# Side-chain swaps in a minibinder against 5-formyltetrahydrofolate cyclo-ligase

The target was 5-formyltetrahydrofolate cyclo-ligase from Lactobacillaceae.

Target sequence: MEKKQLRGKQIKALNQNKDKTAEEAKQLLAKLLKTPEWQQAKTIATTVSGPFEVPTKPIIEAAQNAGKKVYLPKTMPHRQMAFLLFTDYEDLVKSDFSIPEPVYNEDNLNQKPDLVIVPGLAFAKDSNYRVGFGGGYYDRFLAQYKGKTVALVPSTMEFTSVDWEVKDHDIRIDKLITLD

Starting binder sequence: NNLSDDERELREELKEAALDIIEIMKIAGLSFKDVIKRGRLSDRMIKILQEEYGNLTVEELEEYFDQ

Modelled complex:
């Protein structure tokens, strides 16, 4: 299946299953908190989730309650991302890509967080490949990133195998957290 | 790199992202009007599309993408 067709199919399915995803996310978070990757991480990179994604607010709250620093991406030229310290949602500014982002400040930059929670629309359990939203931002960042990556995979995003064309620059996620 | 080149590239990236969002949301059963209502396109993305399609109004863009 072409990735663009799969993205549309997945967005439709996620939109129809928002409550299911939100409920499953509670269990996925509980599993994340038990991993060595989470427990050892002092710095966490995540996102501001959209309405049909795995909610990230509980992840951010768990990180901050555990004394971990949280970093959120800001889009930069040439499809790059700058990960910047998150303090409060009120400090975020909506970008030209319609995404809430922290304001750029060199003092808040961390391109080497201990753990990156990677968003996506589909994940293959047998190979840990993912389909993202199409901009290539995470693929570019992850190609150079040497830390730990994890994804929270609700049932709607779970595939047994890759049902899409994998390109040479597609990146595998180190750990998929699933219900099973 | 000069600012004009960086701005030109950002404009192309925003245009590409906007068109991808519209196509993917249409596959998902959402109209262009729905995409705008949900805040999925920034004001700058909408302006870029208006310019690229001949300085259309938002309503004319809706007709173009939702046909």
């Amino acid at each position: 299946m072409e990735k663009k067709q799969l993205r549309g199919k997945q967005i439709k399915a996620l939109n129809q299953n928002k409550d299911k995803t939100a409920e499953e996310a509670k269990q996925l978070l509980a599993k994340l908190l038990k991993t060595p990757e989470w427990q050892q991480a002092k710095t966490i990179a995540t996102t501001v989730s959209g309405p049909f994604e795995v909610p990230t607010k509980p992840i951010i709250e768990a990180a901050q309650n555990a004394g971990k620093k949280v970093y959120l991406p800001k889009t930069m030229p040439h499809r790059q991302m700058a990960f910047l310290l998150f303090t409060d949602y009120e400090d975020l500014v909506k970008s030209d890509f319609s995404i809430p982002e922290p304001v750029y400040n060199e003092d808040n930059l961390n391109q080497k967080p201990d753990l990156v929670i990677v968003p996506g629309l589909a994940f293959a359990k047998d190979s840990n490949y993912r389909v993202g939203f199409g901009g290539g931002y995470y693929d570019r960042f992850l190609a150079q990133y040497k830390g730990k990556t994890v994804a929270l995979v609700p049932s709607t995003m779970e595939f047994t195998s890759v049902d899409w064309e994998v390109k040479d620059h597609d990146i595998r996620i180190d750990k998929l957290i699933t219900l099973d | 790199n000069n600012l004009s080149d960086d701005e030109r590239e950002l404009r192309e990236e925003l245009k590409e992202a906007a068109l991808d969002i519209i196509e993917i949301m249409k596959i998902a059963g959402l109209s262009f009007k729905d995409v705008i209502k949900r805040g999925r396109l920034s004001d700058r993305m909408i302006k870029i599309l208006q310019e690229e399609y001949g300085n259309l109004t938002v309503e004319e863009l809706e007709e173009y993408f939702d046909q």

All structures and changes in binding described here were computed predictions, and none was checked by experiment.

## A17G

The A17G variant of the binder lost predicted affinity relative to the starting design, which remained the running best. A17, in the binder's first helix, had rested against target F97, whereas the glycine variant could not be placed reliably on the target. Losing the methyl group may have removed that packing and loosened the helix, since glycine favors helices much less than alanine does.

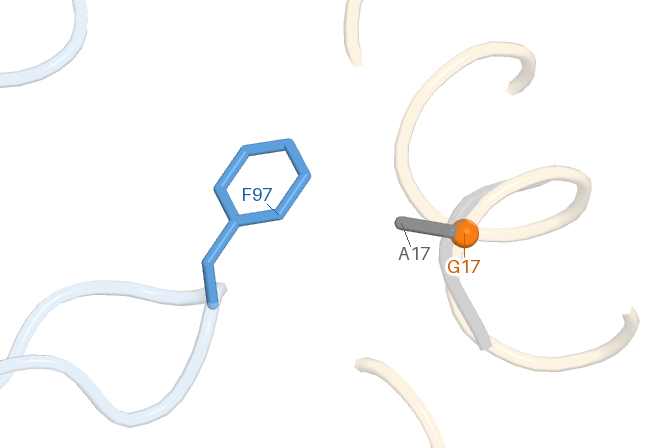
A17G beside target F97, with the old side chain in gray, the new one in orange and target residues in blue. Here and below, any dashes link polar atoms that lie close in one sampled model; the text follows the consensus of the predictions, so the two can differ.

## L30F

The L30F variant was predicted to bind far more tightly than the running best and took its place. L30, in a binder loop, had made no lasting contact with the target, while F30 grazed target I11 and N15. The larger aromatic ring plausibly reached surface that leucine could not, although such light contacts did not fully explain so large a gain.

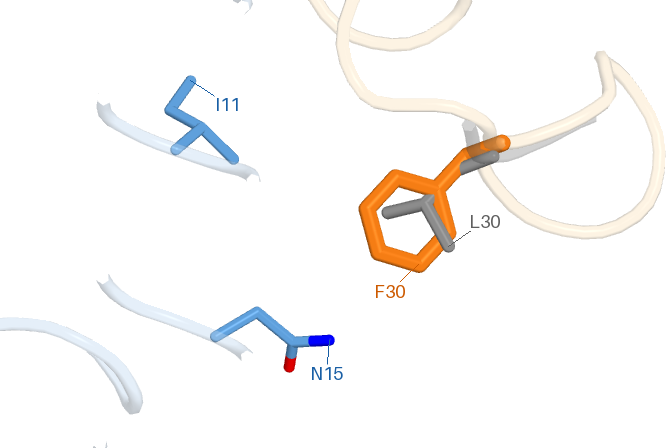
L30F with target I11 and N15.

## E13I

When E13I was modeled, the complex was stabilized, and the swap was carried forward. In the running best, E13 of the first helix had only brushed target H78, R79, F97 and Y137, whereas I13 settled against R79 and F97. A nonpolar side chain probably suited the aromatic ring and the aliphatic stretch of the arginine better. Binder E9 also gained a hydrogen bond to the backbone of target H78.

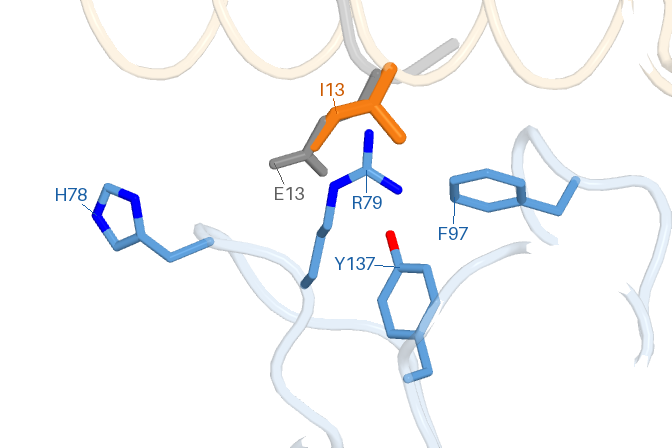
E13I with target H78, R79, F97 and Y137.

## I27Q

Applied to this binder, I27Q was predicted to be strongly detrimental to binding and was not kept. I27, in the first helix, had lain against Q5 and G8 of a target helix, but Q27 only skimmed these residues and target K4. Binder A28 also lost its packing against G8, although binder I24 gained contact with target I11. Glycine leaves a shallow patch on a helix surface, which a branched hydrocarbon probably covered better than a polar amide.

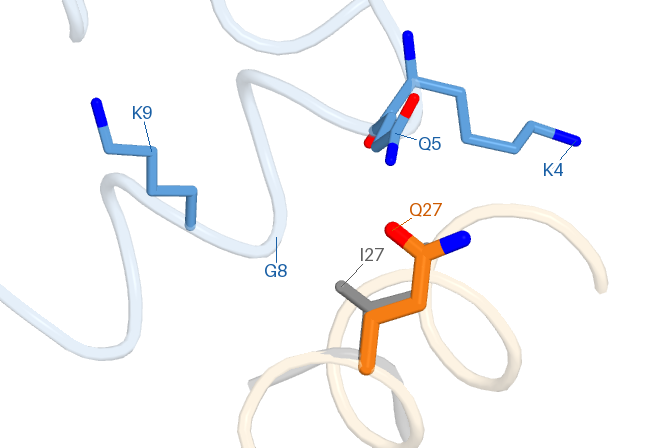
I27Q with target K4, Q5, G8 and K9.

## I13K

The I13K variant suffered a large loss of predicted affinity, so isoleucine stayed. K13 still lay along target R79, but it brought a positive charge close to that arginine and gave up the packing against target F97. The hydrogen bond from binder E9 to the backbone of target H78 disappeared as well. Charge repulsion and poorer nonpolar contact probably both contributed.

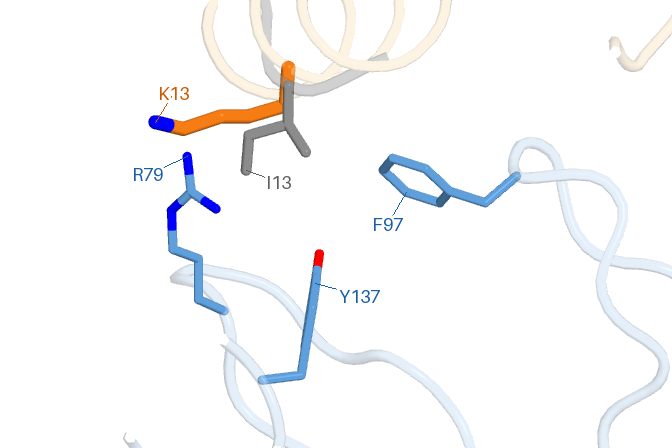
I13K with target R79, F97 and Y137.

## E9H

With E9H, the binder was expected to hold the target more loosely than the running best, and the swap was dropped. E9, early in the first helix, had packed against target H78 and formed hydrogen bonds to both its side chain and its backbone. H9 retained only the packing, which suggested that the carboxylate's hydrogen bonds mattered at this target loop.

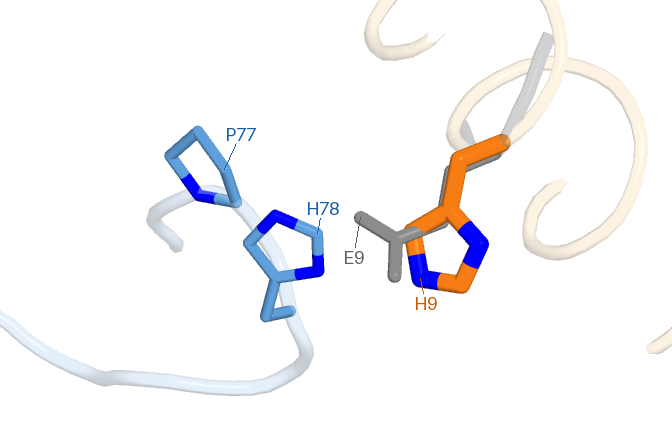
E9H with target P77 and H78.

## E23Y and S42Q

When E23Y and S42Q were modeled together, the complex was greatly destabilized, and neither was kept. E23, in the first helix, had packed against target K4 and formed a salt bridge with it. S42, in a binder loop, had sat against target D96 and S98 and hydrogen-bonded to the D96 backbone. No reliable bound arrangement emerged for the variant. The lost charge or the longer loop side chain could have been responsible, but their effects could not be separated.

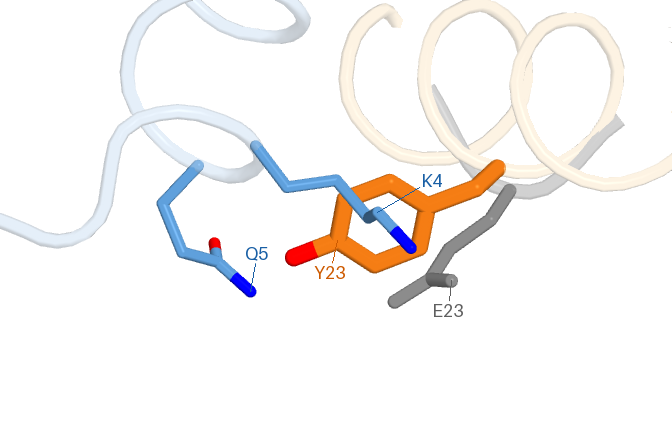
E23Y with target K4 and Q5, the variant superimposed on the earlier design's pose.

## I21R and R40M

Applied together, I21R and R40M were predicted to benefit binding, and this variant became the running best. I21, in the first helix, had lacked a persistent target contact, whereas the longer R21 donated a hydrogen bond to the backbone of target F97. In a binder loop, a glancing contact between R40 and target F52 gave way to a similarly light one between M40 and target S98. Binder M25 also gained packing against F52. The new bond and packing were plausible causes, but neither swap was tested alone.

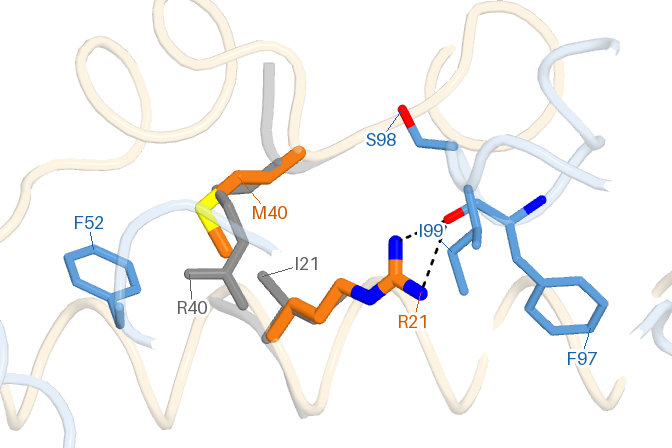
I21R and R40M with target F52, F97, S98 and I99.

## D20E

The D20E variant kept roughly the same predicted affinity and was not adopted. D20, in the first helix, had formed a salt bridge with target K4, and the longer E20 paired with target R7 instead. With two basic residues within reach, one ion pair apparently substituted for the other.

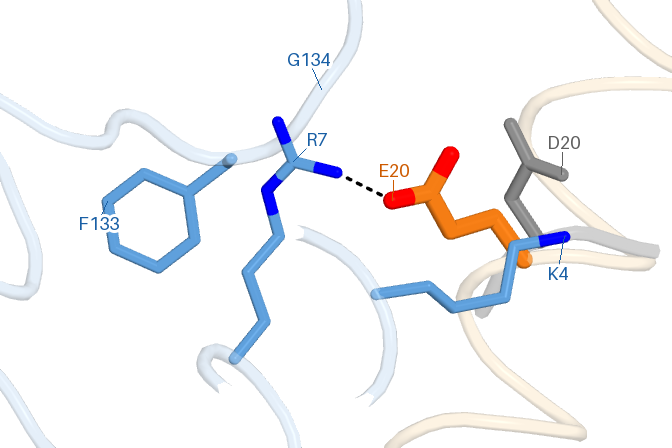
D20E with target K4, R7, F133 and G134.

## F30L

The F30L reversion was predicted to bind far more loosely than the running best, so phenylalanine was retained. By this stage binder F30 was packed against target N15 and F52, while the restored leucine found no stable contact. Binder M25 lost its packing against F52 too. The result agreed with the earlier L30F variant and suggested that the ring supported a small nonpolar cluster with M25 and F52.

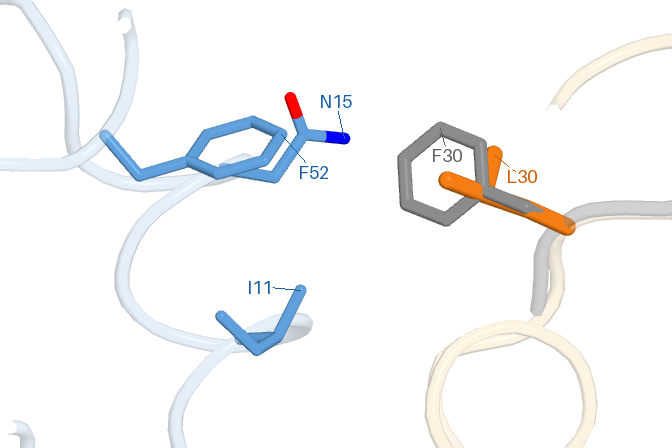
F30L with target I11, N15 and F52.

## M25I

When M25I was modeled, the complex was strongly destabilized, and methionine stayed. M25, in the first helix, had rested on both target I11 and F52, whereas I25 only grazed I11. Binder F30 also lost its packing against target N15. Both side chains are hydrophobic, so the difference probably lay in shape, with the shorter, branched isoleucine unable to match methionine's reach.

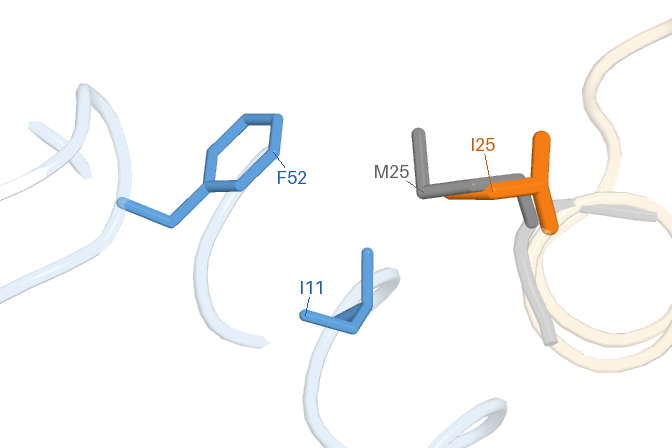
M25I with target I11 and F52.

## I24Q and I27E

In combination, I24Q and I27E were predicted to be highly detrimental to binding and were discarded. In the first helix, I24 had lain against target K4 and R7. Q24 kept the R7 contact and added a hydrogen bond to the backbone of target F133, but no longer packed against K4. E27 preserved the contact of I27 with target G8 and lost that with Q5. The new bond apparently did not offset making both positions polar, though the share of each swap was unresolved.

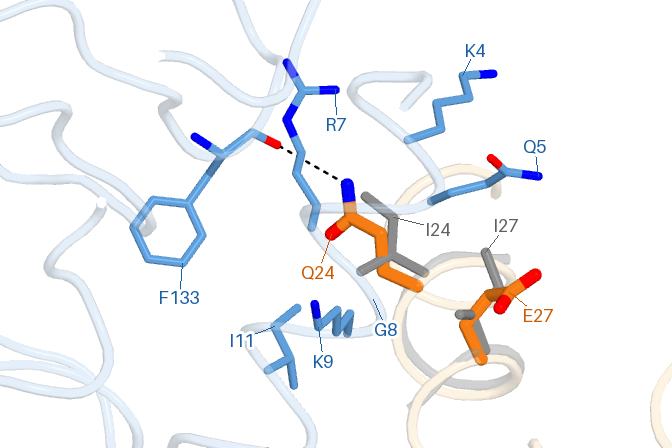
I24Q and I27E with target K4, Q5, R7, G8, K9, I11 and F133.

## I24V

The I24V variant retained about the same predicted affinity, leaving the running best unchanged. V24 packed against target K4 and R7 as isoleucine had, and binder D20 gained a salt bridge with R7. The position seemed to tolerate a slightly smaller side chain that preserved the nonpolar contacts.

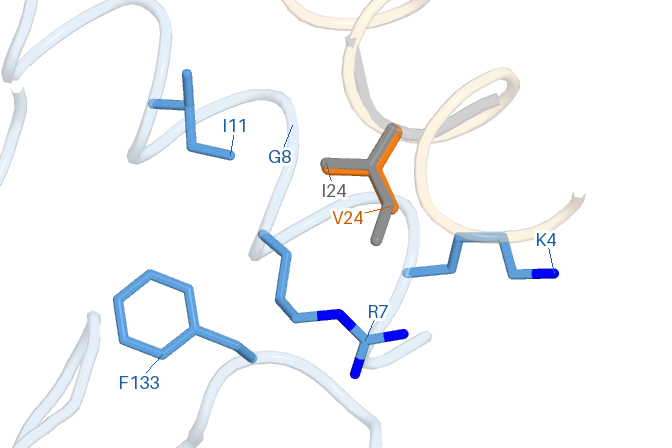
I24V with target K4, R7, G8, I11 and F133.

## S42N

With S42N, predicted binding was far looser than for the running best, and serine was kept. N42 maintained the hydrogen bond to the backbone of target D96 and added one to target S98, but lost serine's close packing against both. The backbone hydrogen bond from binder G39 to S98 also vanished. The larger side chain may have prevented the binder and target loops from fitting closely.

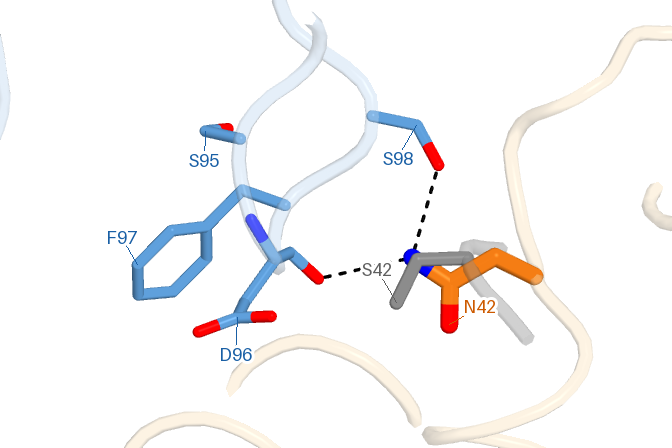
S42N with target S95, D96, F97 and S98.

## L3M

When L3M was modeled, the stability of the complex was essentially unaffected, and the swap was not carried forward. Position 3 lay in the binder's N-terminal loop, where neither residue made sustained contact with the target. Binder S42 lost its packing against target S98, with no evident cost.

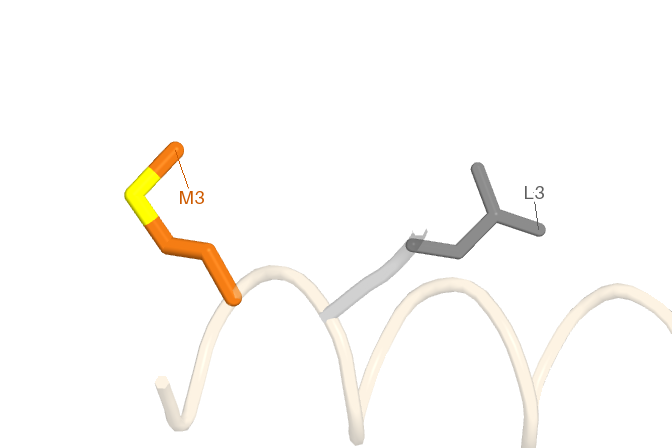
L3M, with the old binder superimposed on the new pose and no target residue near enough to be drawn.

## D34E

Applied to this binder, D34E was predicted to be about neutral for binding and was not adopted. Neither acid at this site in the second helix engaged the target consistently, which fitted the outcome. Elsewhere, binder S42 exchanged its packing against target S98 for a backbone hydrogen bond to the same residue.

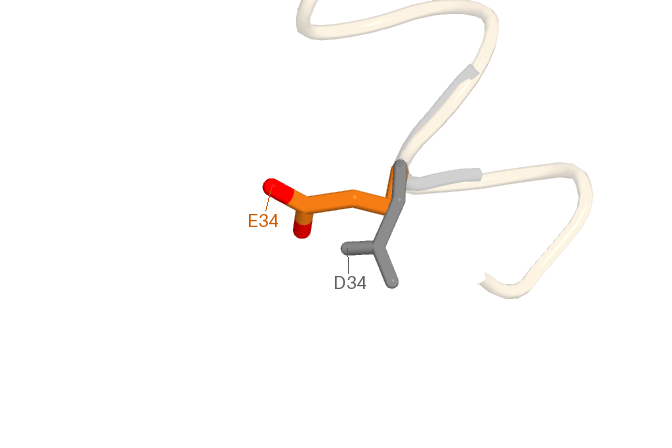
D34E, with no target residue close enough to be shown.

## E9Q and I27E

The variant carrying E9Q and I27E showed a large drop in predicted affinity and was set aside. Q9 kept a hydrogen bond to target H78 but lost the packing and the bond to its backbone. E27 again contacted target G8 without packing against Q5. Binder M25 and A28 also lost their packing against target I11 and G8, respectively. Other swaps at both positions had been unfavorable, so either change could have contributed.

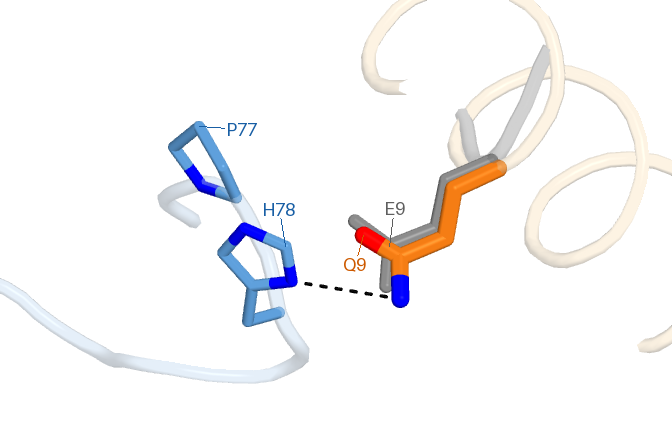
E9Q with target P77 and H78.

## The design with E13I, I21R, L30F and R40M

The overall best design carried these four swaps. It was predicted to bind far better than the starting design, and its interface was modeled with confidence.

Final binder sequence: NNLSDDERELREILKEAALDRIEIMKIAGFSFKDVIKRGMLSDRMIKILQEEYGNLTVEELEEYFDQ

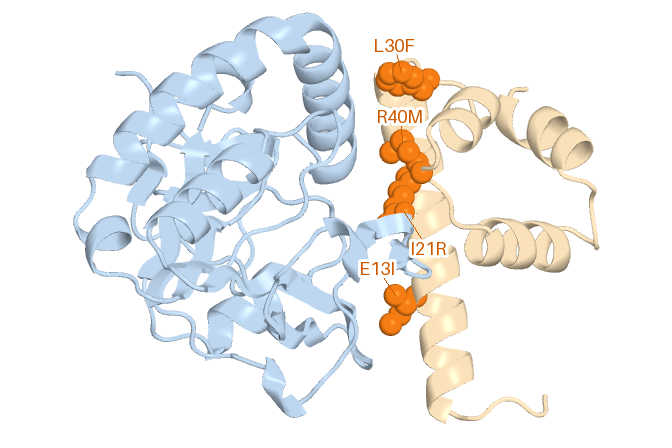
The whole final complex, with the target in pale blue, the binder in pale orange and the side chains that differ from the start as orange spheres.

## What the predictions favored

Along the target's N-terminal helix and nearby F52, the predictions favored nonpolar binder residues of suitable shape: isoleucine or valine at 24, methionine at 25, isoleucine at 27 and phenylalanine at 30. Either acid served at binder position 20, pairing with target K4 or R7. Binder E23 also paired with K4, though it was never changed alone.

At the target loops bearing H78, R79 and D96 to S98, the predictions favored a binder with a hydrogen-bonding glutamate at 9, isoleucine at 13, alanine at 17 and a compact serine at 42. Binder R21 and M40 were favored as a pair. Binder L10, L14 and M45 packed around target F97, and binder E16 and R44 formed salt bridges with target R79 and D96, respectively, but none of these was varied.

The predictions argued against histidine at binder position 9, a positive charge at 13, glycine at 17, isoleucine at 25, polar residues at 27, leucine at 30 and larger amides at 42. Variants that gained a hydrogen bond while giving up close packing fared much worse in the models.